User: The target is the molybdopterin synthase sulfur carrier subunit from Pyrenophora tritici-repentis.

Target sequence: MAPGKAPAGHFSILYFAAASTFTGKTSEHLPAPVRARHVFTMLEERYPGIGDKVLSSCAVTVNLEYVDIGEEDAEQQIEEGDEVAIIPPVSSG

Starting nanobody, numbered sequentially: QLQLVESGGGLVQAGGSMRLSCAASRNIISLIIGWHRQAPGKQRELVAKIFADRTRYADSVKGRFTISRDNTKNTVYLQMNSLKVEDTAVYYCAAFDFTTKEEYWGQGTQVTVSS

Predicted structure:
């Protein structure tokens, strides 16, 4: 189910695969602005254990642009109306 | 190693339609794939991109262009309707593999919109 439009002052976050299983949601709205590197902190506070179980191996995108949370890209500000995706690795051959 | 091959470009009159195809040399399920374009004398710009059921479009093409994919054929499409002269450009297919953090580009296909 695609998320509805985020309320004022919020961004949308999409959870794929294991991220959806862990959070029990396919999407939600979270307060903006926030720096990309702080999204993981925000998620850990809301979903204890998500860091080790899911986030350590996932890719993050903002508006379908890859963001490397451990690098300079993590300084990117996530603004109202942005769409963040949490994408755990896909099983591959 | 991922190879991307664009096809479908050519000459079309303003107001017309055209569909571009981007065939990938392997499975595209875990890739962010999109189209960029470069008009003469301009910088390359994003046109559209897709991952899973999520898409993003440049403002200049919203409502006129539609990106889609067929995972069974490892192919991404760009349907371009209501074409304008300013859509004239070389269109490049590009993919990002977030597992390897590598970006791949096709050779480009020319789209020319005549008035």
């Amino acid at each position: 189910m695609a998320p509805g439009k985020a309320p004022a002052g919020h961004f949308s976050i999409l959870y794929f695969a294991a991220a959806s299983t862990f959070t029990g949601k396919t999407s939600e709205h979270l307060p903006a602005p926030v720096r990309a590197r702080h999204v993981f902190t925000m998620l850990e506070e809301r979903y204890p254990g998500i860091g080790d179980k899911v986030l350590s191996s996932c890719a993050v995108t903002v508006n379908l642009e890859y963001v490397d949370i451990g690098e300079e890209d993590a300084e990117q500000q996530i603004e109202e109306g942005d769409e963040v995706a949490i994408i755990p690795p896909v099983s591959s051959g | 190693q991922l190879q991307l091959v664009e096809s479908g470009g050519g000459l079309v009159q303003a107001g017309g339609s055209m569909r571009l195809s981007c065939a990938a040399s392997r499975n595209i399920i875990s890739l962010i794939i999109g189209w960029h374009r470069q008009a003469p004398g301009k910088q390359r710009e994003l046109v559209a991109k897709i991952f899973a059921d999520r898409t993003r479009y440049a403002d200049s093409v919203k409502g006129r262009f539609t990106i889609s994919r067929d995972n069974t054929k490892n192919t991404v499409y760009l349907q371009m309707n209501s074409l304008k002269v300013e859509d004239t450009a070389v269109y490049y297919c590009a993919a990002f593999d977030f597992t390897t953090k590598e970006e791949y580009w096709g050779q480009g296909t020319q789209v020319t919109v005549s008035s």

Model: Every structure and effect described here is a computed prediction, not a measurement.

User: What does Ser30→Val/Ile50→Lys/Phe96→Ile do to the nanobody?

Model: Predicted affinity falls sharply. Originally, Ser30 rests against target Val90, Ile50 grazes target Leu64, and Phe96 lies against target Tyr66. The candidate has no reliable modelled placement, so contacts cannot show which mutation is responsible.

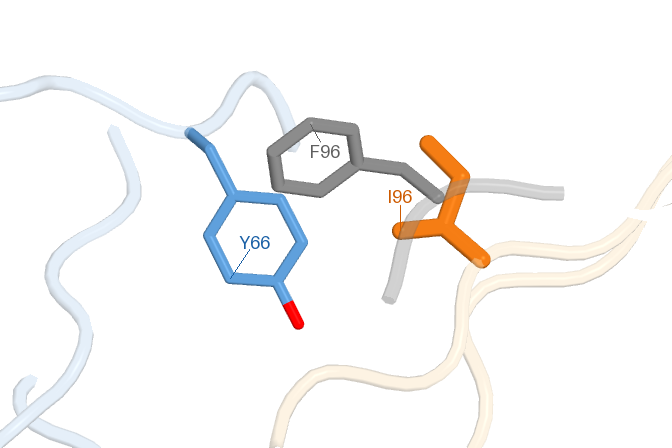
Phe96→Ile beside target Tyr66, with the old side chain gray, the new one orange and the target blue. Only one of the repeated predictions is pictured each time, with dashes for its possible hydrogen bonds; the description keeps to bonds found in a majority of the models.

User: What about Arg54→Phe?

Model: It is predicted to diminish binding greatly. Arg54, in CDR2, lies against target Leu14 and Leu64 and forms a salt bridge with target Glu83. A rigid aromatic ring may fit poorly there, though no dependable complex emerges to show it.

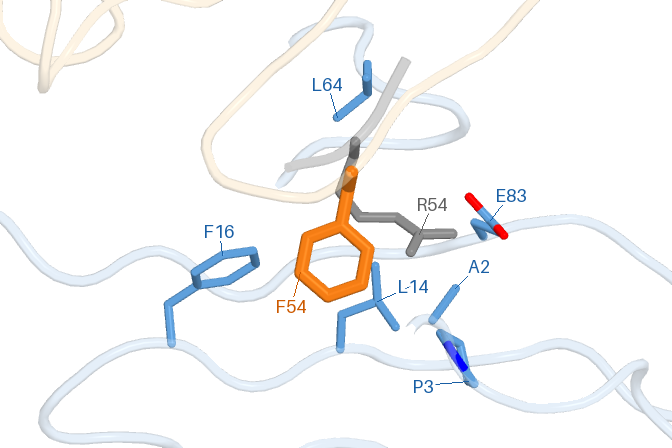
Arg54→Phe near target Leu14, Leu64 and Glu83.

User: And Thr99→Phe?

Model: Predicted affinity is essentially unchanged, so the starting sequence remains the working design. Thr99, in CDR3, has no stable partner, whereas phenylalanine meets target Ala59 and Pro89. CDR2 also gains contacts, but binder Phe98 loses target Tyr66, which may offset the gains.

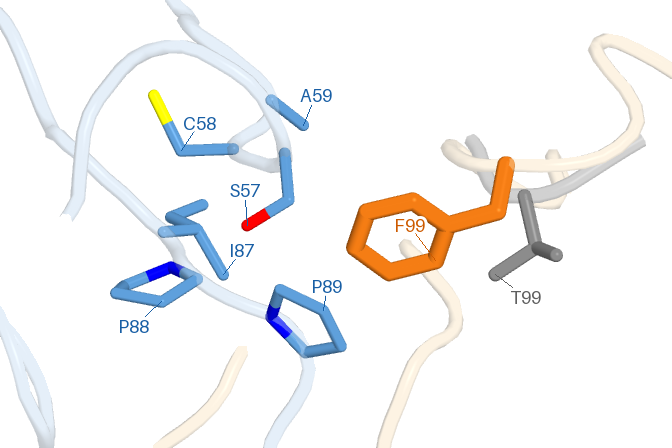
Thr99→Phe near target Ala59 and Pro89.

User: How does Lys101→Arg fare?

Model: The predicted effect is strongly negative. Lys101 lies against target Tyr66 and pairs with target Asp68. Arginine keeps the positive charge, yet this candidate cannot be placed with confidence, and the contacts leave the drop unexplained.

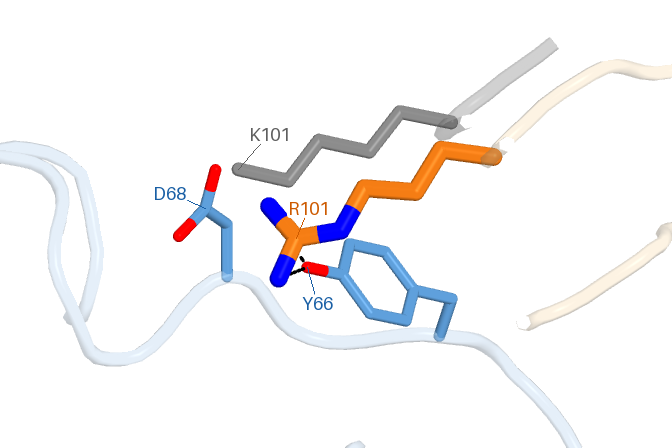
Lys101→Arg beside target Tyr66 and Asp68.

User: What happens with Ser30→Asn/Phe98→Leu?

Model: Predicted affinity rises greatly, and this becomes the working design. Where serine simply rested on target Val90, Asn30 hydrogen-bonds to its backbone. Leu98 keeps phenylalanine's contacts with target Ala59 and Ile87 but not Tyr66, and binder Lys101 loses its salt bridge. The new hydrogen bond or an easier fit for the smaller leucine could be responsible.

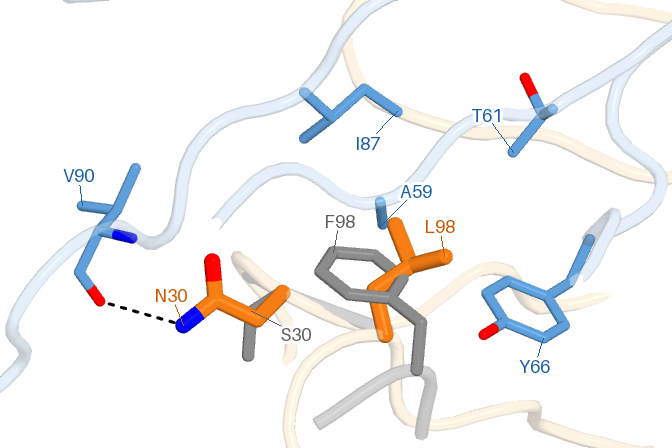
Ser30→Asn/Phe98→Leu with target Ala59, Tyr66, Ile87 and Val90.

User: And Lys49→Arg/Arg56→Gln?

Model: The pair is predicted to diminish binding substantially. Arg49 keeps lysine's bonds to target Glu65 and the Leu64 backbone, adding one to the target Asn63 backbone. Gln56 still touches Asn63 but loses arginine's hydrogen bond to it and the contact with Leu64. Binder Ala52 and Leu98 also leave target Phe16 and Ala59, respectively, suggesting a wider disturbance of the fit.

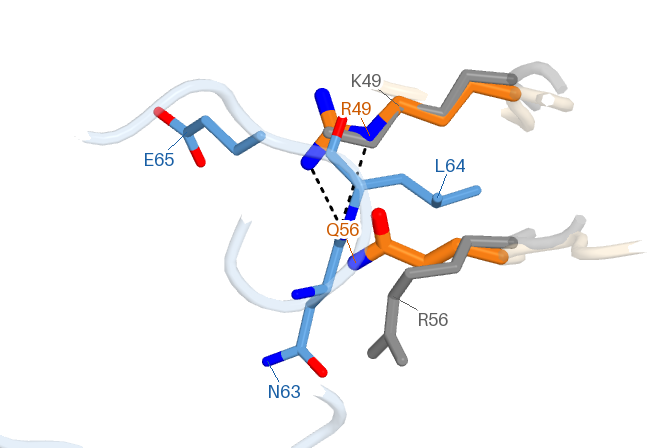
Lys49→Arg/Arg56→Gln along target Asn63, Leu64 and Glu65.

User: What does Ala52→Ile do?

Model: Predicted affinity falls. Both side chains touch target Phe16, and binder Ile29 gains target Val90, so the contacts offer no clear cause. The bulkier, branched isoleucine may be harder to accommodate.

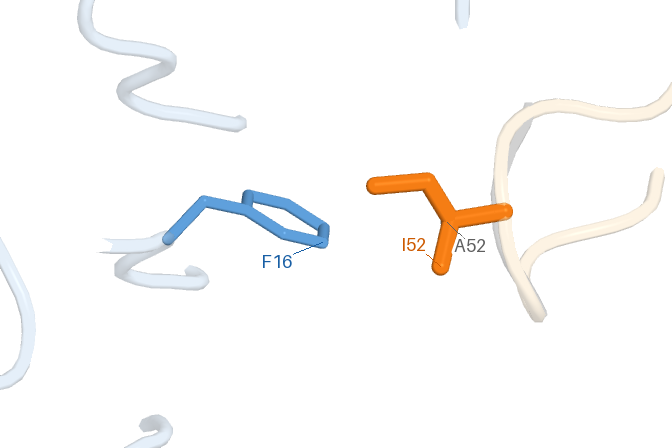
Ala52→Ile beside target Phe16.

User: How about Asp53→Tyr/Arg54→Leu?

Model: The predicted effect is neutral, and neither mutation is kept. Asp53 only brushes target Ala2, while tyrosine covers target Met1, Ala2 and Phe16 and hydrogen-bonds to the Met1 backbone. Leu54 retains target Leu14 and Leu64 and reaches Phe16, which binder Ala52 releases. Added nonpolar contact may balance the lost salt bridge to target Glu83.

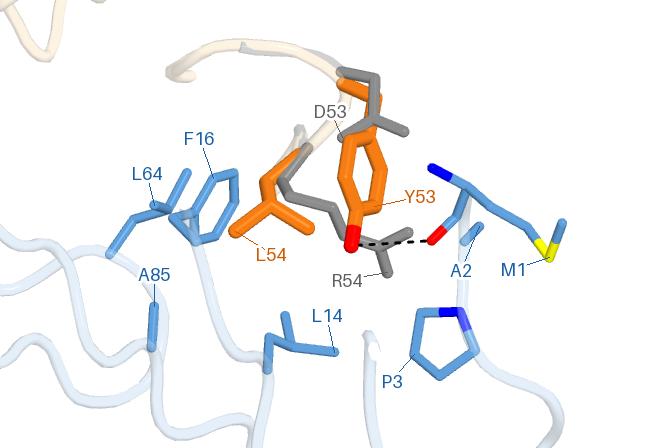
Asp53→Tyr/Arg54→Leu among target Met1, Ala2, Leu14, Phe16 and Leu64.

User: And Arg54→Leu alone?

Model: Predicted affinity holds steady, so Arg54 stays. Leucine gives up target Leu14 and Glu83, keeps target Leu64 and gains target Phe16. The salt bridge appears dispensable when an aliphatic side chain covers this hydrophobic patch.

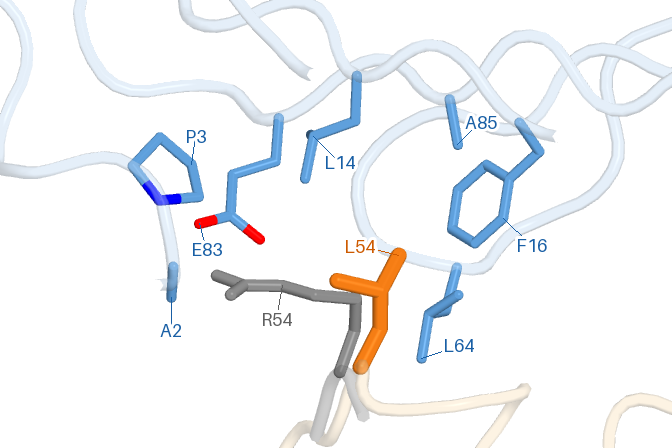
Arg54→Leu near target Leu14, Phe16, Leu64 and Glu83.

User: What comes of Phe51→Leu/Arg54→Leu/Lys101→Arg?

Model: Predicted affinity falls steeply. Leu51 keeps target Ile87 but trades target Phe16 for Leu64. Leu54 again loses its salt bridge, while Arg101 adds bonds to target Tyr66 and Asp68. Since Arg54→Leu alone is neutral, losing the aromatic contact at binder position 51 is a plausible cause, but it is not isolated.

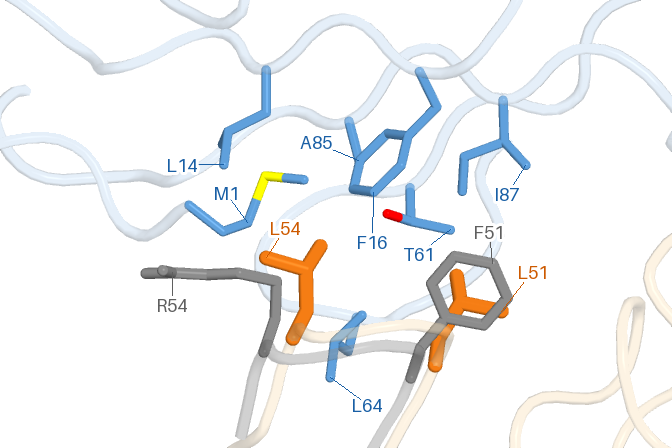
Phe51→Leu/Arg54→Leu with target Phe16, Leu64 and Ile87.

User: And Arg54→Asn/Phe96→Tyr?

Model: The predicted effect is heavily negative, and no trustworthy complex forms. Short, polar asparagine may cover target Leu14 and Leu64 less well than arginine, and the added hydroxyl may disturb the ring's contact with target Tyr66. Either or both could matter.

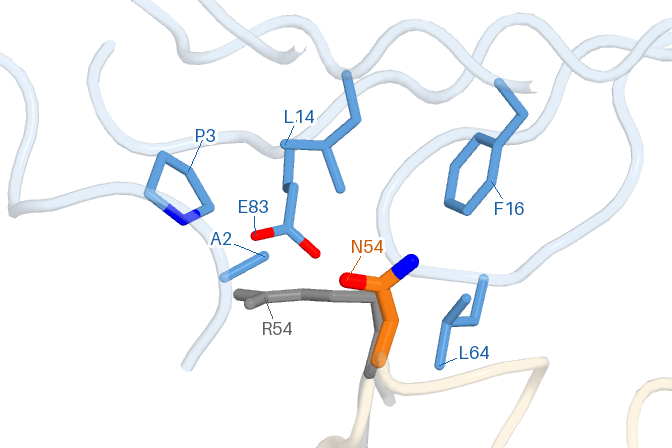
Arg54→Asn near target Leu14, Leu64 and Glu83.

User: What about Ile33→Val/Thr99→Phe/Lys101→Arg?

Model: This candidate is predicted to boost binding and becomes the working design. Binder position 33 has no lasting target contact before or after. Unlike threonine, Phe99 spreads over target Ala59, Ile87, Pro88 and Pro89, a nonpolar surface suited to a ring. Arg101 keeps lysine's contact with target Tyr66, adding a hydrogen bond to it and a salt bridge to target Asp68. Binder Ile29 also reaches target Val90. In the starting nanobody, Thr99→Phe alone is neutral and Lys101→Arg very unfavorable, so their value seems to depend on the surrounding sequence.

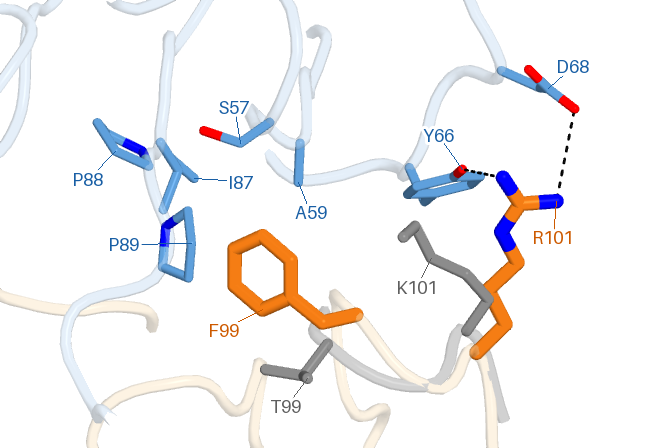
Thr99→Phe/Lys101→Arg with target Ala59, Tyr66, Asp68, Ile87, Pro88 and Pro89.

User: How does Ile29→Leu fare?

Model: Predicted affinity rises slightly, and Leu29 joins the working design. Both isomers rest against target Val90 from CDR1, so moving the branch point may simply refine the fit.

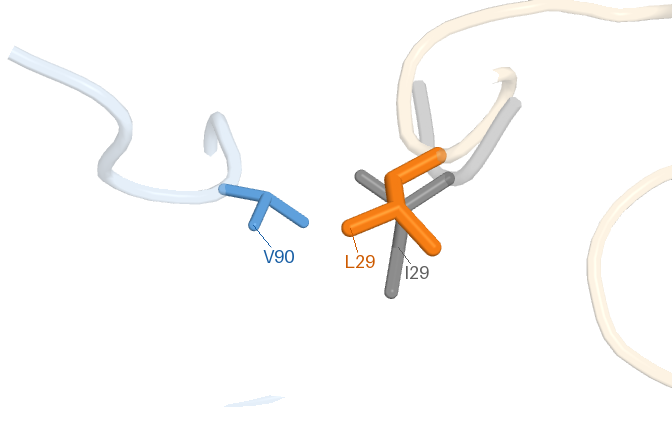
Ile29→Leu beside target Val90.

User: And Arg54→Leu in this background?

Model: Predicted binding hardly moves, and arginine is retained. Leucine again exchanges target Leu14 and Glu83 for Phe16. Binder Arg56 takes over the salt bridge to Glu83, possibly compensating.

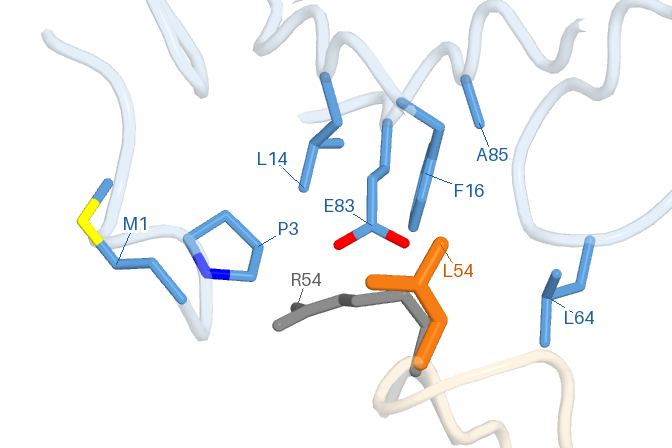
Arg54→Leu among target Leu14, Phe16, Leu64 and Glu83.

User: What does Lys49→Asn/Thr55→Gln/Phe99→Ile do?

Model: It is predicted to diminish binding severely. Asn49 keeps the backbone hydrogen bond to target Leu64 but, being uncharged, loses the salt bridge to target Glu65. Binder position 55 skims Leu64 either way. Ile99 abandons phenylalanine's whole patch and only grazes target Val90, while binder Arg101 loses target Asp68. Lost charge pairing and lost packing may both contribute.

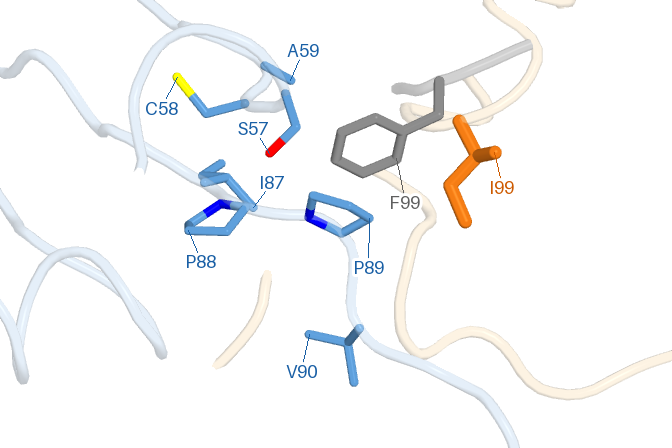
Phe99→Ile near target Ala59, Ile87, Pro88, Pro89 and Val90.

User: And Asp53→Ile?

Model: The predicted effect is large and negative. Asp53 lightly touches target Met1, Ala2 and Phe16, isoleucine only Met1. Binder Leu98 and Phe99 lose target Tyr66 and Pro88, respectively. The local contacts explain little; perhaps branching next to the backbone strains the CDR2 loop.

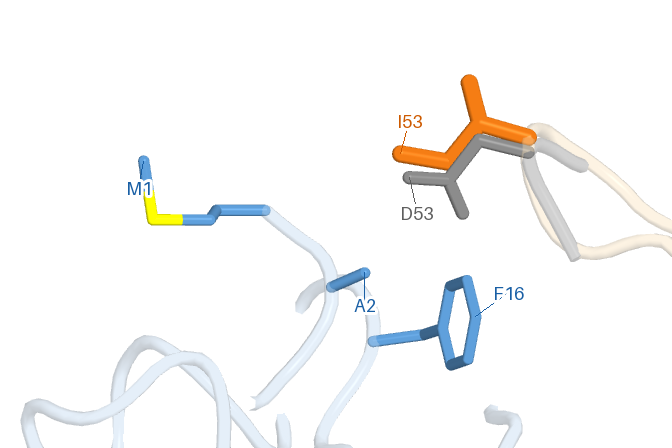
Asp53→Ile beside target Met1, Ala2 and Phe16.

User: What about Asp53→Tyr/Arg54→Leu/Phe99→Met?

Model: Predicted affinity falls, so the working design stands. Tyr53 and Leu54 repeat the contacts they make as a pair, but Met99 keeps only target Pro89 from phenylalanine's patch. That pair is neutral in the earlier background, which points toward the lost ring without proving it responsible.

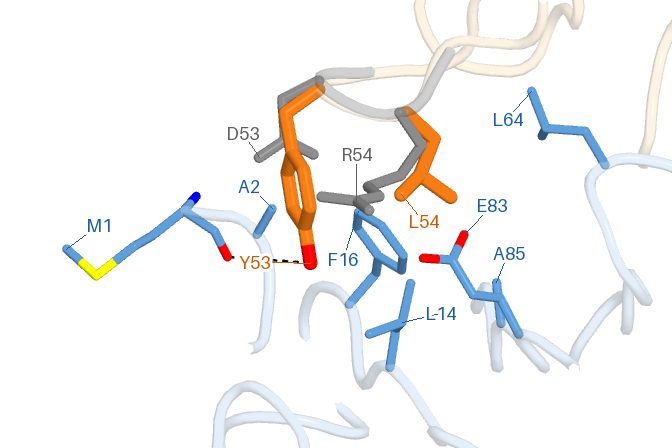
Asp53→Tyr/Arg54→Leu with target Met1, Ala2, Leu14, Phe16 and Leu64.

User: Which design is best overall?

Model: The one carrying Ile29→Leu/Ser30→Asn/Ile33→Val/Phe98→Leu/Thr99→Phe/Lys101→Arg, which has a confidently modelled interface and predicted affinity far above the start.

Final sequence: QLQLVESGGGLVQAGGSMRLSCAASRNILNLIVGWHRQAPGKQRELVAKIFADRTRYADSVKGRFTISRDNTKNTVYLQMNSLKVEDTAVYYCAAFDLFTREEYWGQGTQVTVSS

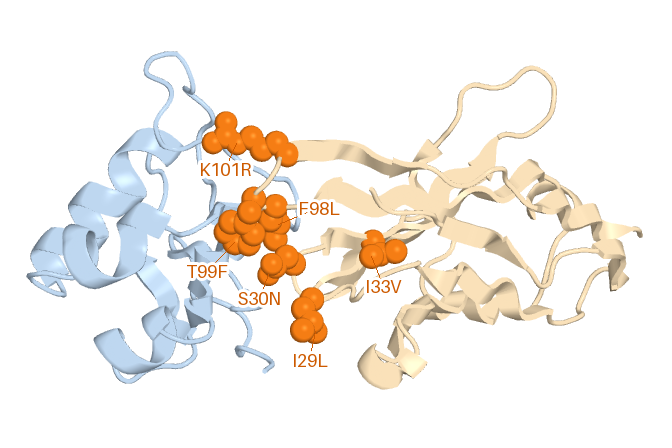
The final complex, with the target pale blue, the binder pale orange and side chains that differ from the start as orange spheres.

User: What does this target want from a binder?

Model: The predictions favor nonpolar packing supported by charge pairs. In CDR3, that means leucine at 98 and an aromatic ring at 99 over target Ala59 and Ile87, Phe96 against target Tyr66, and, in this sequence context, Arg101 pairing with target Asp68. In CDR1, Leu29 and Asn30 hold target Val90 through packing and a backbone hydrogen bond.

In CDR2, they favor Phe51 and a small Ala52 against target Phe16, Lys49 opposite target Glu65, and Arg56 bonding to target Asn63. Binder position 54 accepts arginine or leucine.

They disfavor isoleucine at binder positions 52 and 53 and phenylalanine at 54. Replacing binder Lys49, Phe51, Arg56, Phe96 or Phe99 also looks risky, though that evidence comes only from combined mutations.